Student: The target is an RloB domain-containing protein from Corynebacterium, possibly just one domain of it.

Target sequence: MTESEYFKQLKRHHRMGSLQIISESDSSPEKIVPATSRVRQHDKNAPFARVFYVVDVDDSTRTQFDQGFQQARQASTRNTACSFVVSNESFDAWLLAYFEDIRGRTIPRDSVSEKLKNLGMLSGTSGKNIDPKFPFSKHDDARKSIDIIEFNQVGESTASAVPNLLDELFVLL

Starting minibinder: NRLPLFYLYLNDPIDTDDDELLRVRRDGDDIYEYYRDRFGDYNLRIDLDDGRVFDIDYYDEEDILFR

Co-folded model of the target and the binder:
Amino acid sequence: MTESEYFKQLKRHHRMGSLQIISESDSSPEKIVPATSRVRQHDKNAPFARVFYVVDVDDSTRTQFDQGFQQARQASTRNTACSFVVSNESFDAWLLAYFEDIRGRTIPRDSVSEKLKNLGMLSGTSGKNIDPKFPFSKHDDARKSIDIIEFNQVGESTASAVPNLLDELFVLL
Amino acid sequence: NRLPLFYLYLNDPIDTDDDELLRVRRDGDDIYEYYRDRFGDYNLRIDLDDGRVFDIDYYDEEDILFR
Repeated sequence: MTESEYFKQLKRHHRMGSLQIISESDSSPEKIVPATSRVRQHDKNAPFARVFYVVDVDDSTRTQFDQGFQQARQASTRNTACSFVVSNESFDAWLLAYFEDIRGRTIPRDSVSEKLKNLGMLSGTSGKNIDPKFPFSKHDDARKSIDIIEFNQVGESTASAVPNLLDELFVLL
Repeated sequence: NRLPLFYLYLNDPIDTDDDELLRVRRDGDDIYEYYRDRFGDYNLRIDLDDGRVFDIDYYDEEDILFR
């Protein structure tokens, strides 16, 4: 999936040493938070100040998201804030915003992916590698081209909370 | 120095086709697989005994060498 490629390349480009990235294959929203405690038994790193769960809407239900959001709230402490970062319908909508103004539009997931492929920005095995020429530094312009939702929200149509996540990540630089 | 840490969990299919396997170790029923990714960075894949699989990108080369 393109999320790992995007954030790993972003981390590399901006030298985000305070960011730890972990990926799990396609889990529904209500299963994500419980999995975190299992993996932390194997993680030697210090406790985190912020925990972000980056999730696509895809075929998940509002009930599944509401359960996930409640779990994130319950997992938060005074020292650690846990939040869902949702992209509706998928993360690729955020990538497309780098190239096209999609505010106020409802664009099917398959159409978004095809547009990115036609721009030559996706390549490699399974078409999931992001081209090195992807304009990561233009995220401030891209945020003006997509409807932005808050953390722990699903949205009604094409939208993403990723711009708000990037605001948090860049504060640490 | 303590670093402020952000934990970014990606709900993303794990694909290691382009990665180089460096080491495999078992800890109980869990399997740890160490990879060098296509950028030359080290990654750790954990296969849990319940079938769940995780891929972690923040890992020390020293753990791979097992000193």

Where is the site?

Tutor: The binder's first strand pairs with two target strands, around Q20 to E24 and R50 to V54, with target helices alongside. All structures and outcomes here come from computed predictions, not measurements. Each candidate is compared with the reference, the best design so far. Changes are in the binder, and the contact partners we name are the target's.

Student: Binder L10, in the first strand, packs against F7, I21 and V54, among others; loop residue Y58 touches Q20 and N45. Is L10->H + Y58->F predicted to weaken binding?

Tutor: Not weaker, about equivalent, so the reference stays. The binder shifts: H10 touches M1 and pairs its backbone with E24 and D26, while F58 only grazes Q20. New contacts may offset lost ones.

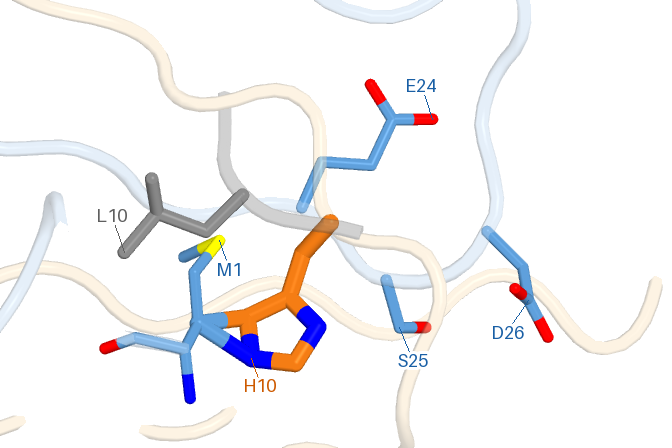
L10->H near target M1, E24, S25 and D26, with the old side chain gray, the new orange and the target blue. Dashes in these pictures mark polar contacts in a single prediction; only those that persist from model to model count as bonds in the text.

Student: D41, in the fourth strand, forms a salt bridge with R12. Does D41->E make the modelled binder stickier?

Tutor: Yes, stickier, and it becomes the reference. The salt bridge gives way to a backbone hydrogen bond with R12. The pose shifts, which may matter more than that local exchange.

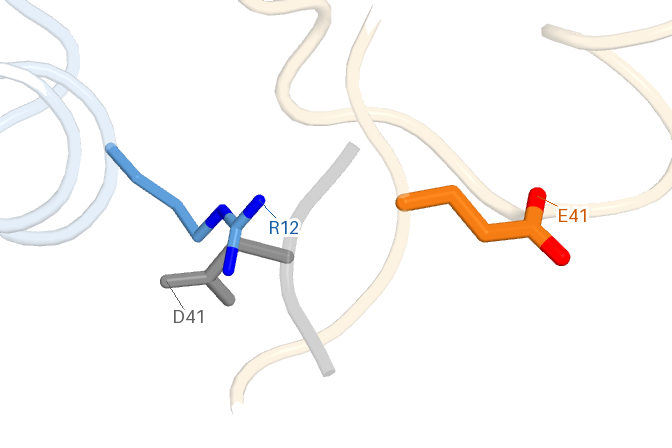
D41->E beside target R12.

Student: G40 grazes R12, and F54, in the fifth strand, packs and pairs with I21. True or false: G40->E + F54->L is expected to outperform the reference.

Tutor: False, it is expected to underperform. E40 finds no steady partner, and L54 touches E24 and V39. The binder moves and loses loop hydrogen bonds to T125 and S126, a possible cost attributable to neither change alone.

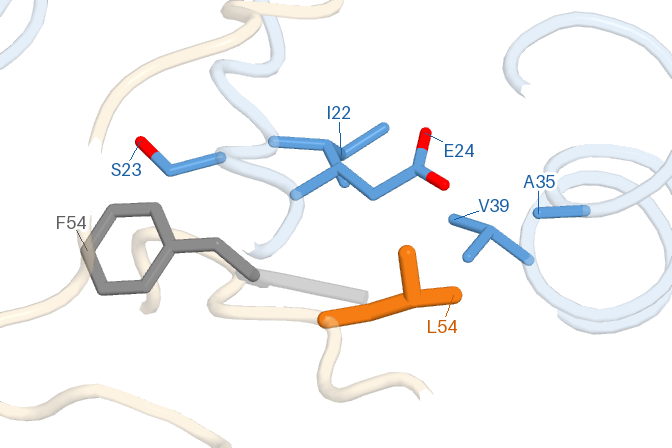
F54->L among target I22, S23, E24, A35 and V39.

Student: Loop residue L5 touches A46; first-strand Y7 touches Q20, V39, R40, A49 and V51. Does L5->Q + Y7->A strengthen the predicted hold?

Tutor: Yes, it does, and both carry forward. Q5 lies against S18 and F48, while A7 touches F48 and V51 and keeps the backbone pairing. A small side chain may seat the strand more easily, though the two changes are not separated.

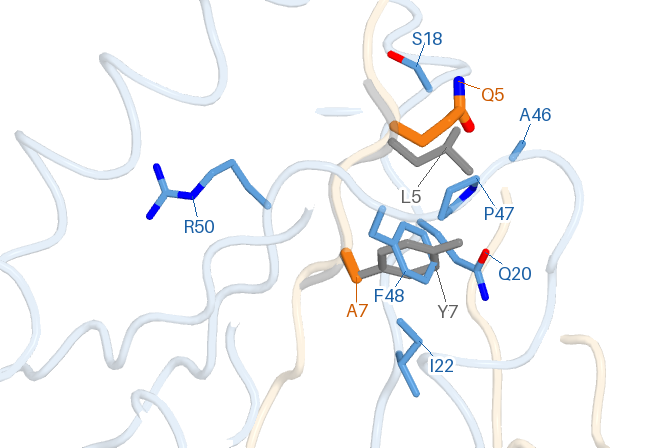
Y7->A and L5->Q near target S18, Q20, I22, F48 and R50.

Student: F54 now hardly reaches I21. Is F54->M worth pursuing?

Tutor: Yes, it is predicted to bind better and becomes the reference. M54 packs against V39 and R40, with a backbone hydrogen bond to Q20. Flexible methionine may reach a surface that the rigid ring misses.

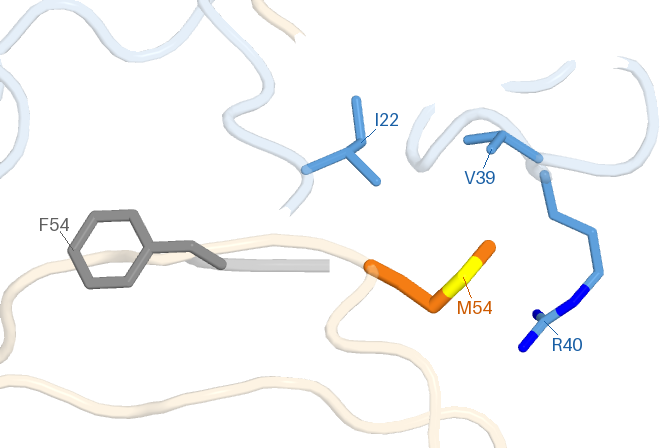
F54->M with target I22, V39 and R40.

Student: Q5 and A7 touch F48, first-strand Y9 packs among I22, T36, V39, V51 and Y53, and loop residue F39 touches Q9, P132 and F136. With Q5->P + A7->Y + Y9->F + F39->N, is binding predicted to drop?

Tutor: Yes, sharply. F9 keeps the same partners and Y7 reaches Q20 and D43, but P5 loses the backbone bond to A49 and N39 loses F136. Proline's missing backbone hydrogen and the lost aromatic packing could both contribute.

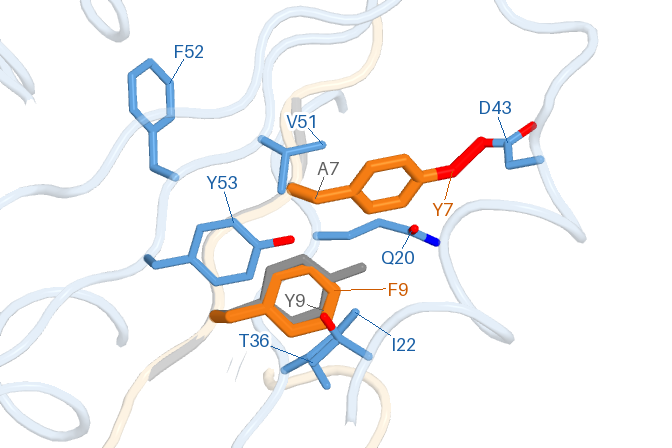
Y9->F and A7->Y near target Q20, I22, T36, D43 and V51.

Student: Would Y9->F alone, among those same neighbors, make a weaker predicted binder?

Tutor: Yes, a weaker one. F9 retains all those contacts, so they don't explain the decline. Elsewhere, binder D30 loses its salt bridge with R40.

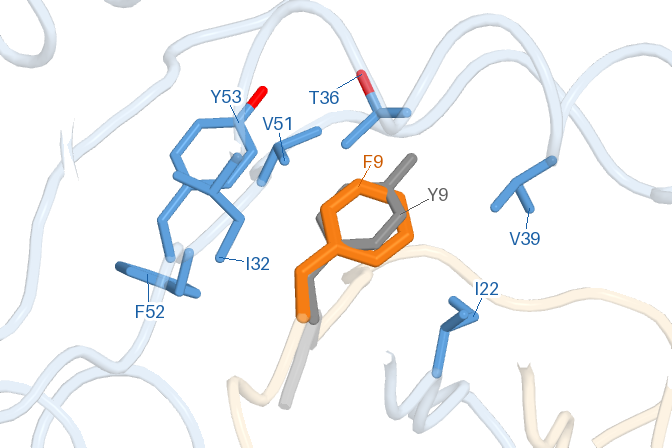
Y9->F among target I22, T36, V39, V51 and Y53.

Student: In the loops, L3 touches L172, P13 skims S23 to D26, and Y59 has no steady partner; Y9 sits as before. Does L3->P + Y9->F + P13->I + Y59->F make the modelled binder stickier?

Tutor: Yes, stickier, and all four enter the reference. P3 touches S18, F9 adds E24 and R40, and F59 stays unengaged. I13 packs against S25 and pairs its backbone with E24, perhaps extending the strand pairing. Since Y9->F alone does worse, the gain seems to need its companions.

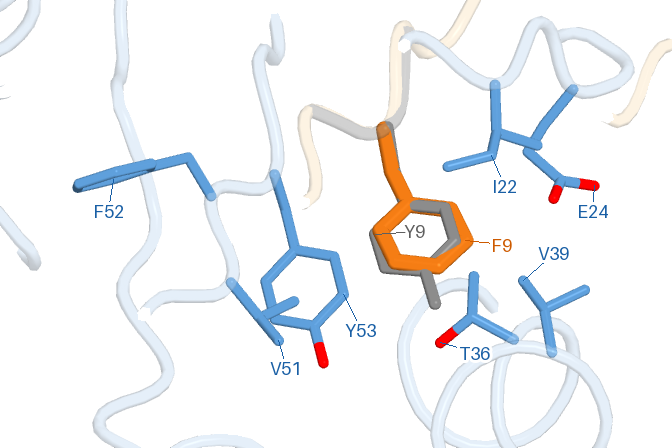
Y9->F with target I22, E24, T36, V39, V51 and Y53.

Student: Y42, in the fourth strand, rests against K8. True or false: Y42->R is expected to outperform the reference.

Tutor: False, it is expected to underperform badly. R42 has no steady contact and the binder shifts. A positive charge probably suits this lysine neighbor less well than a ring does.

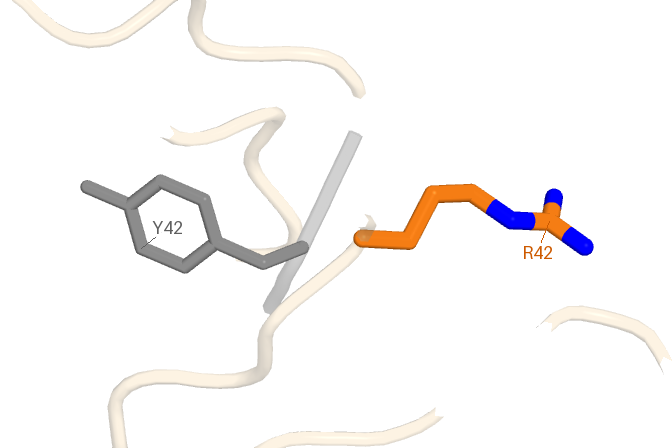
Y42->R, with no target residue close enough to be drawn.

Student: N11, just past the first strand, hydrogen-bonds to D26, S27 and V54 and touches I32. Does N11->V strengthen the predicted hold?

Tutor: No, it gets much weaker. V11 merely touches S27, and the pose shifts. Valine's side chain cannot hydrogen-bond, so an anchor at the strand's end is probably lost.

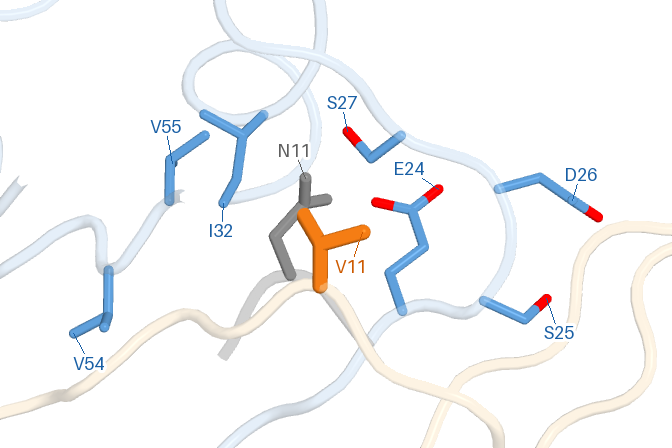
N11->V near target D26, S27, I32 and V54.

Student: L10 packs against E3, S4, F7, I21 and V54. In the loops, I14 touches S4 and S23, Y58 touches R12 and R15, and D60 grazes R15. Is L10->V + I14->T + Y58->E + D60->Y worth pursuing?

Tutor: No, predicted binding is far worse. The binder shifts, V10 misses F7 and I21, T14 and Y60 lack steady partners, and E58 only skims K11. Lost packing at several positions is a plausible cause.

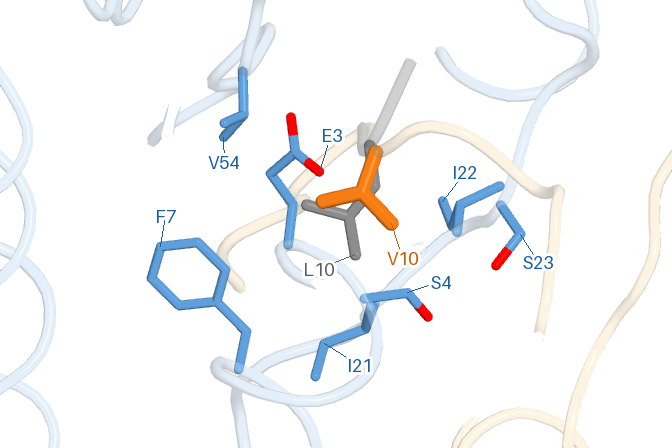
L10->V among target E3, S4, F7, I21 and V54.

Student: Loop residue D50 forms a salt bridge with R38. With D50->Q, is binding predicted to drop?

Tutor: Yes, it drops. Q50 still touches R38, but without a charge. Binder D49 picks up a bridge to that arginine, apparently not enough to compensate.

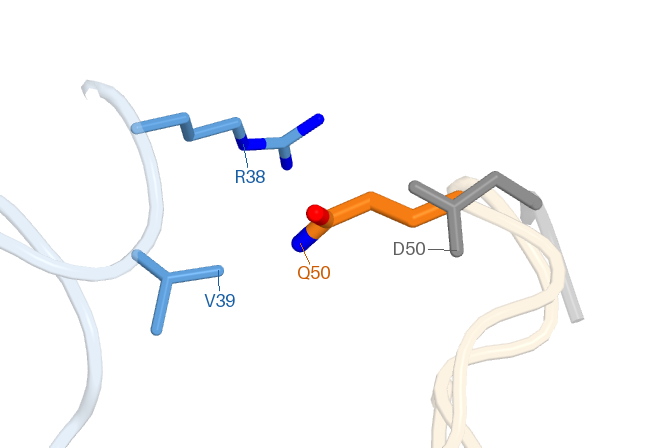
D50->Q beside target R38 and V39.

Student: First-strand F6 packs against A49, R50, F52 and L172. Does F6->Y make a weaker predicted binder?

Tutor: Yes, far weaker. Y6 keeps those partners and adds E168, but binder A7 loses V51 and binder L8 loses I21. The hydroxyl may fit poorly in this largely hydrophobic spot, unsettling the strand.

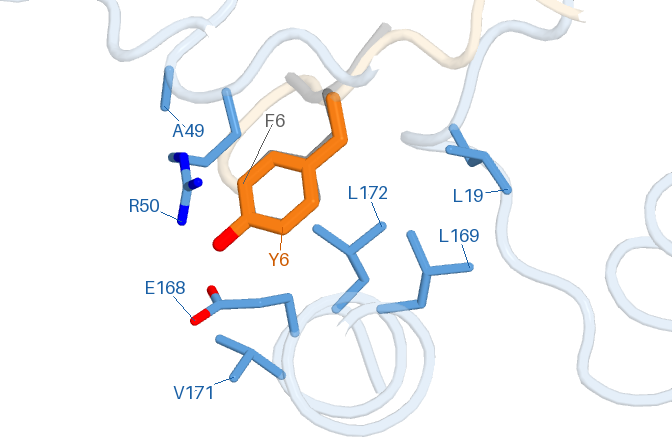
F6->Y near target L19, A49, R50, E168 and L172.

Student: D57, in the fifth strand, forms a salt bridge with K11. Does D57->E make the modelled binder stickier?

Tutor: No, less sticky. E57 hardly reaches K11. The charge is the same, so the extra length probably misplaces it.

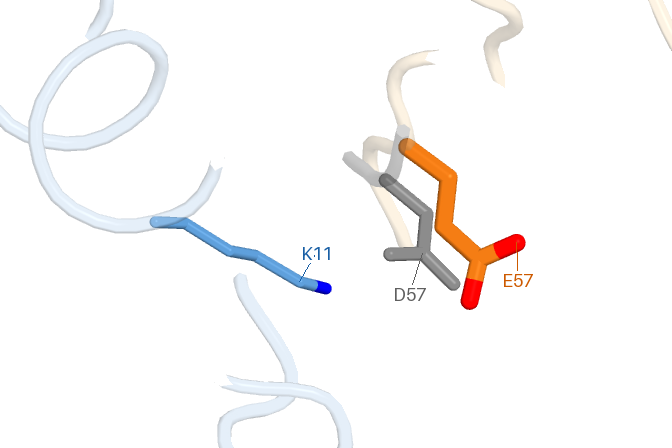
D57->E beside target K11.

Student: A7 touches F48 and V51, and its neighbor L8 packs against F7, I21, F52, V54 and L165. Loop residue D18 hydrogen-bonds to T125 and N129, and F39 lies against Q9, I130 to P132 and F136. True or false: A7->Y + L8->I + D18->G + F39->N is expected to outperform the reference.

Tutor: False, it is expected to fall far behind. The pose shifts: Y7 trades F48 for Q20 and A49, I8 loses I21 and V54, G18 disengages, and N39 touches only R12. Both packing and hydrogen bonds suffer, so the blame may be shared.

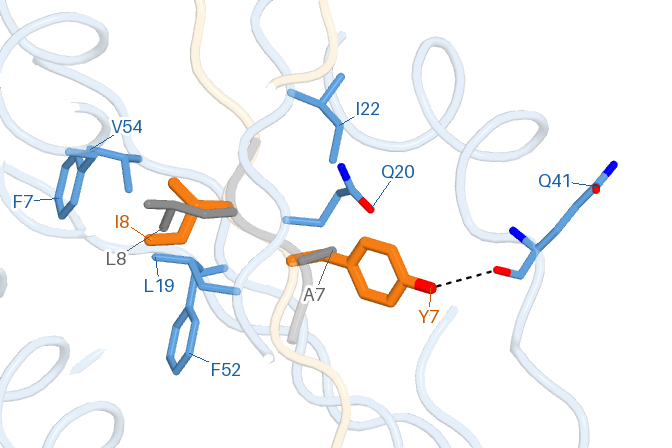
L8->I and A7->Y near target F7, L19, Q20, F52 and V54.

Student: I14 packs against S4 and S23. Does I14->L strengthen the predicted hold?

Tutor: No, it stays roughly level, and the reference keeps I14. L14 retains the S4 contact and the backbone hydrogen bond to S23, suggesting that either shape fits.

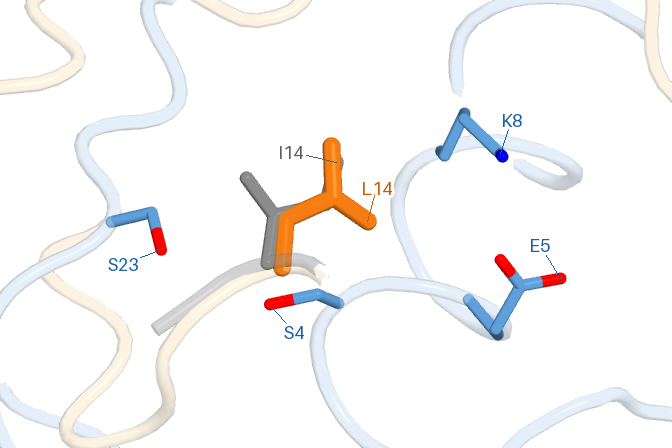
I14->L near target S4, E5, K8 and S23.

Student: L10 still sits among E3, S4, F7, I21 and V54. Is L10->W worth pursuing?

Tutor: No, it is predicted to bind far worse. W10 keeps its backbone pairing and touches S23, but loses E3, F7 and V54. The double ring is probably too bulky for leucine's pocket.

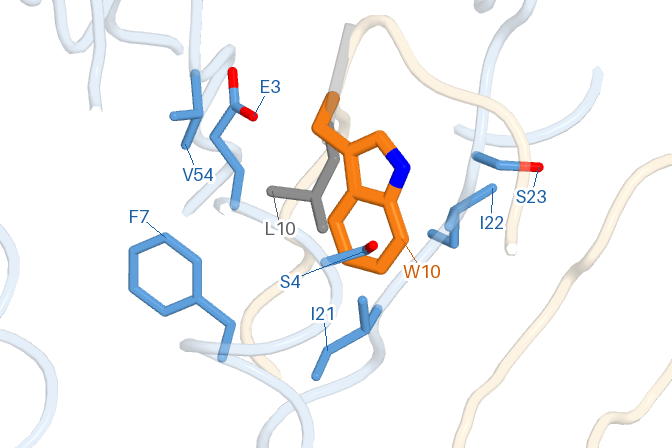
L10->W among target S4, F7, I21, S23 and V54.

Student: A7 and F9 pair with the target strand from R50 to V54, I13 pairs with E24, and loop residue V53 packs and pairs with S23. With A7->Y + F9->P + I13->R + V53->S, is binding predicted to drop?

Tutor: Yes, steeply, and the pose is different. Y7 takes over F9's place, P9 moves toward M1, E3 and S27, R13 grazes K128, and S53 pairs with S25. Proline may disrupt the strand pairing and force this slip, though it is not tested alone.

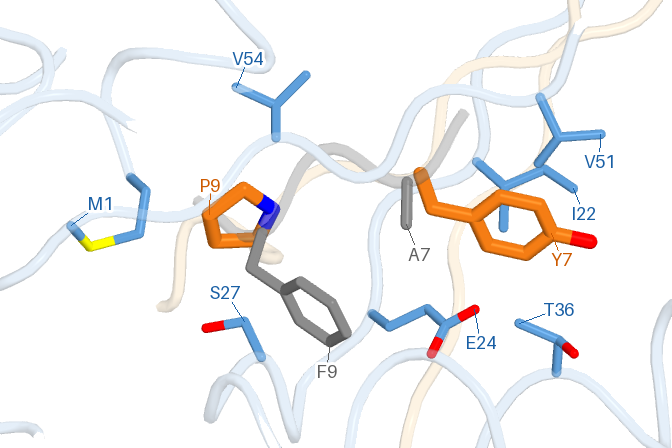
A7->Y and F9->P near target M1, I22, E24, S27, T36 and V51.

Student: Which design is best overall?

Tutor: The one carrying L3->P + L5->Q + Y7->A + Y9->F + P13->I + D41->E + F54->M + Y59->F. Its interface is confidently modelled, and it is predicted to bind far better than the start.

Final sequence: NRPPQFALFLNDIIDTDDDELLRVRRDGDDIYEYYRDRFGEYNLRIDLDDGRVMDIDYFDEEDILFR

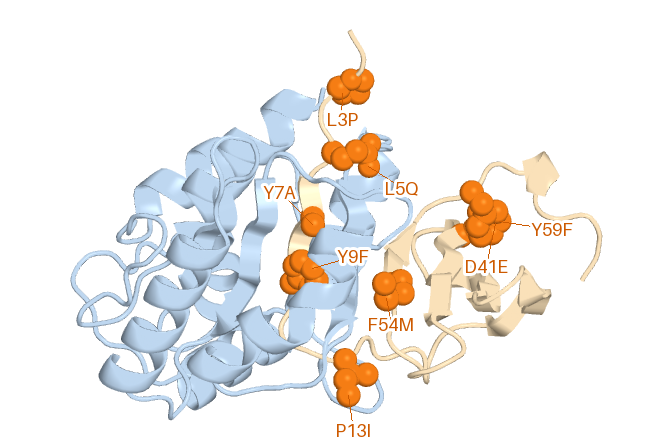
The final complex, with the target pale blue, the binder pale orange and side chains that differ from the start as orange spheres.

Student: What does this target want from a binder?

Tutor: The predictions favor a binder strand, positions 6 to 10, paired between two target strands. Its side chains are phenylalanine at 6, leucine at 8 and 10, and an aromatic ring at 9. Alanine at 7 also looks suitable, though it is never tested alone.

Around that strand, they favor binder N11 for hydrogen bonds to target D26 and S27, isoleucine or leucine at 14, glutamate at 41, and flexible M54 against target V39. Binder Y42 supplies a ring against target K8, while binder D50 and D57 meet target R38 and K11 with short acidic side chains.

They disfavor a hydroxyl at binder position 6, tryptophan at 10, valine at 11, a positive charge at 42, and neutralizing 50 or lengthening 57. Proline at 9, restoring tyrosine at 7 and removing the ring at 39 also look risky, but that evidence comes only from combined changes.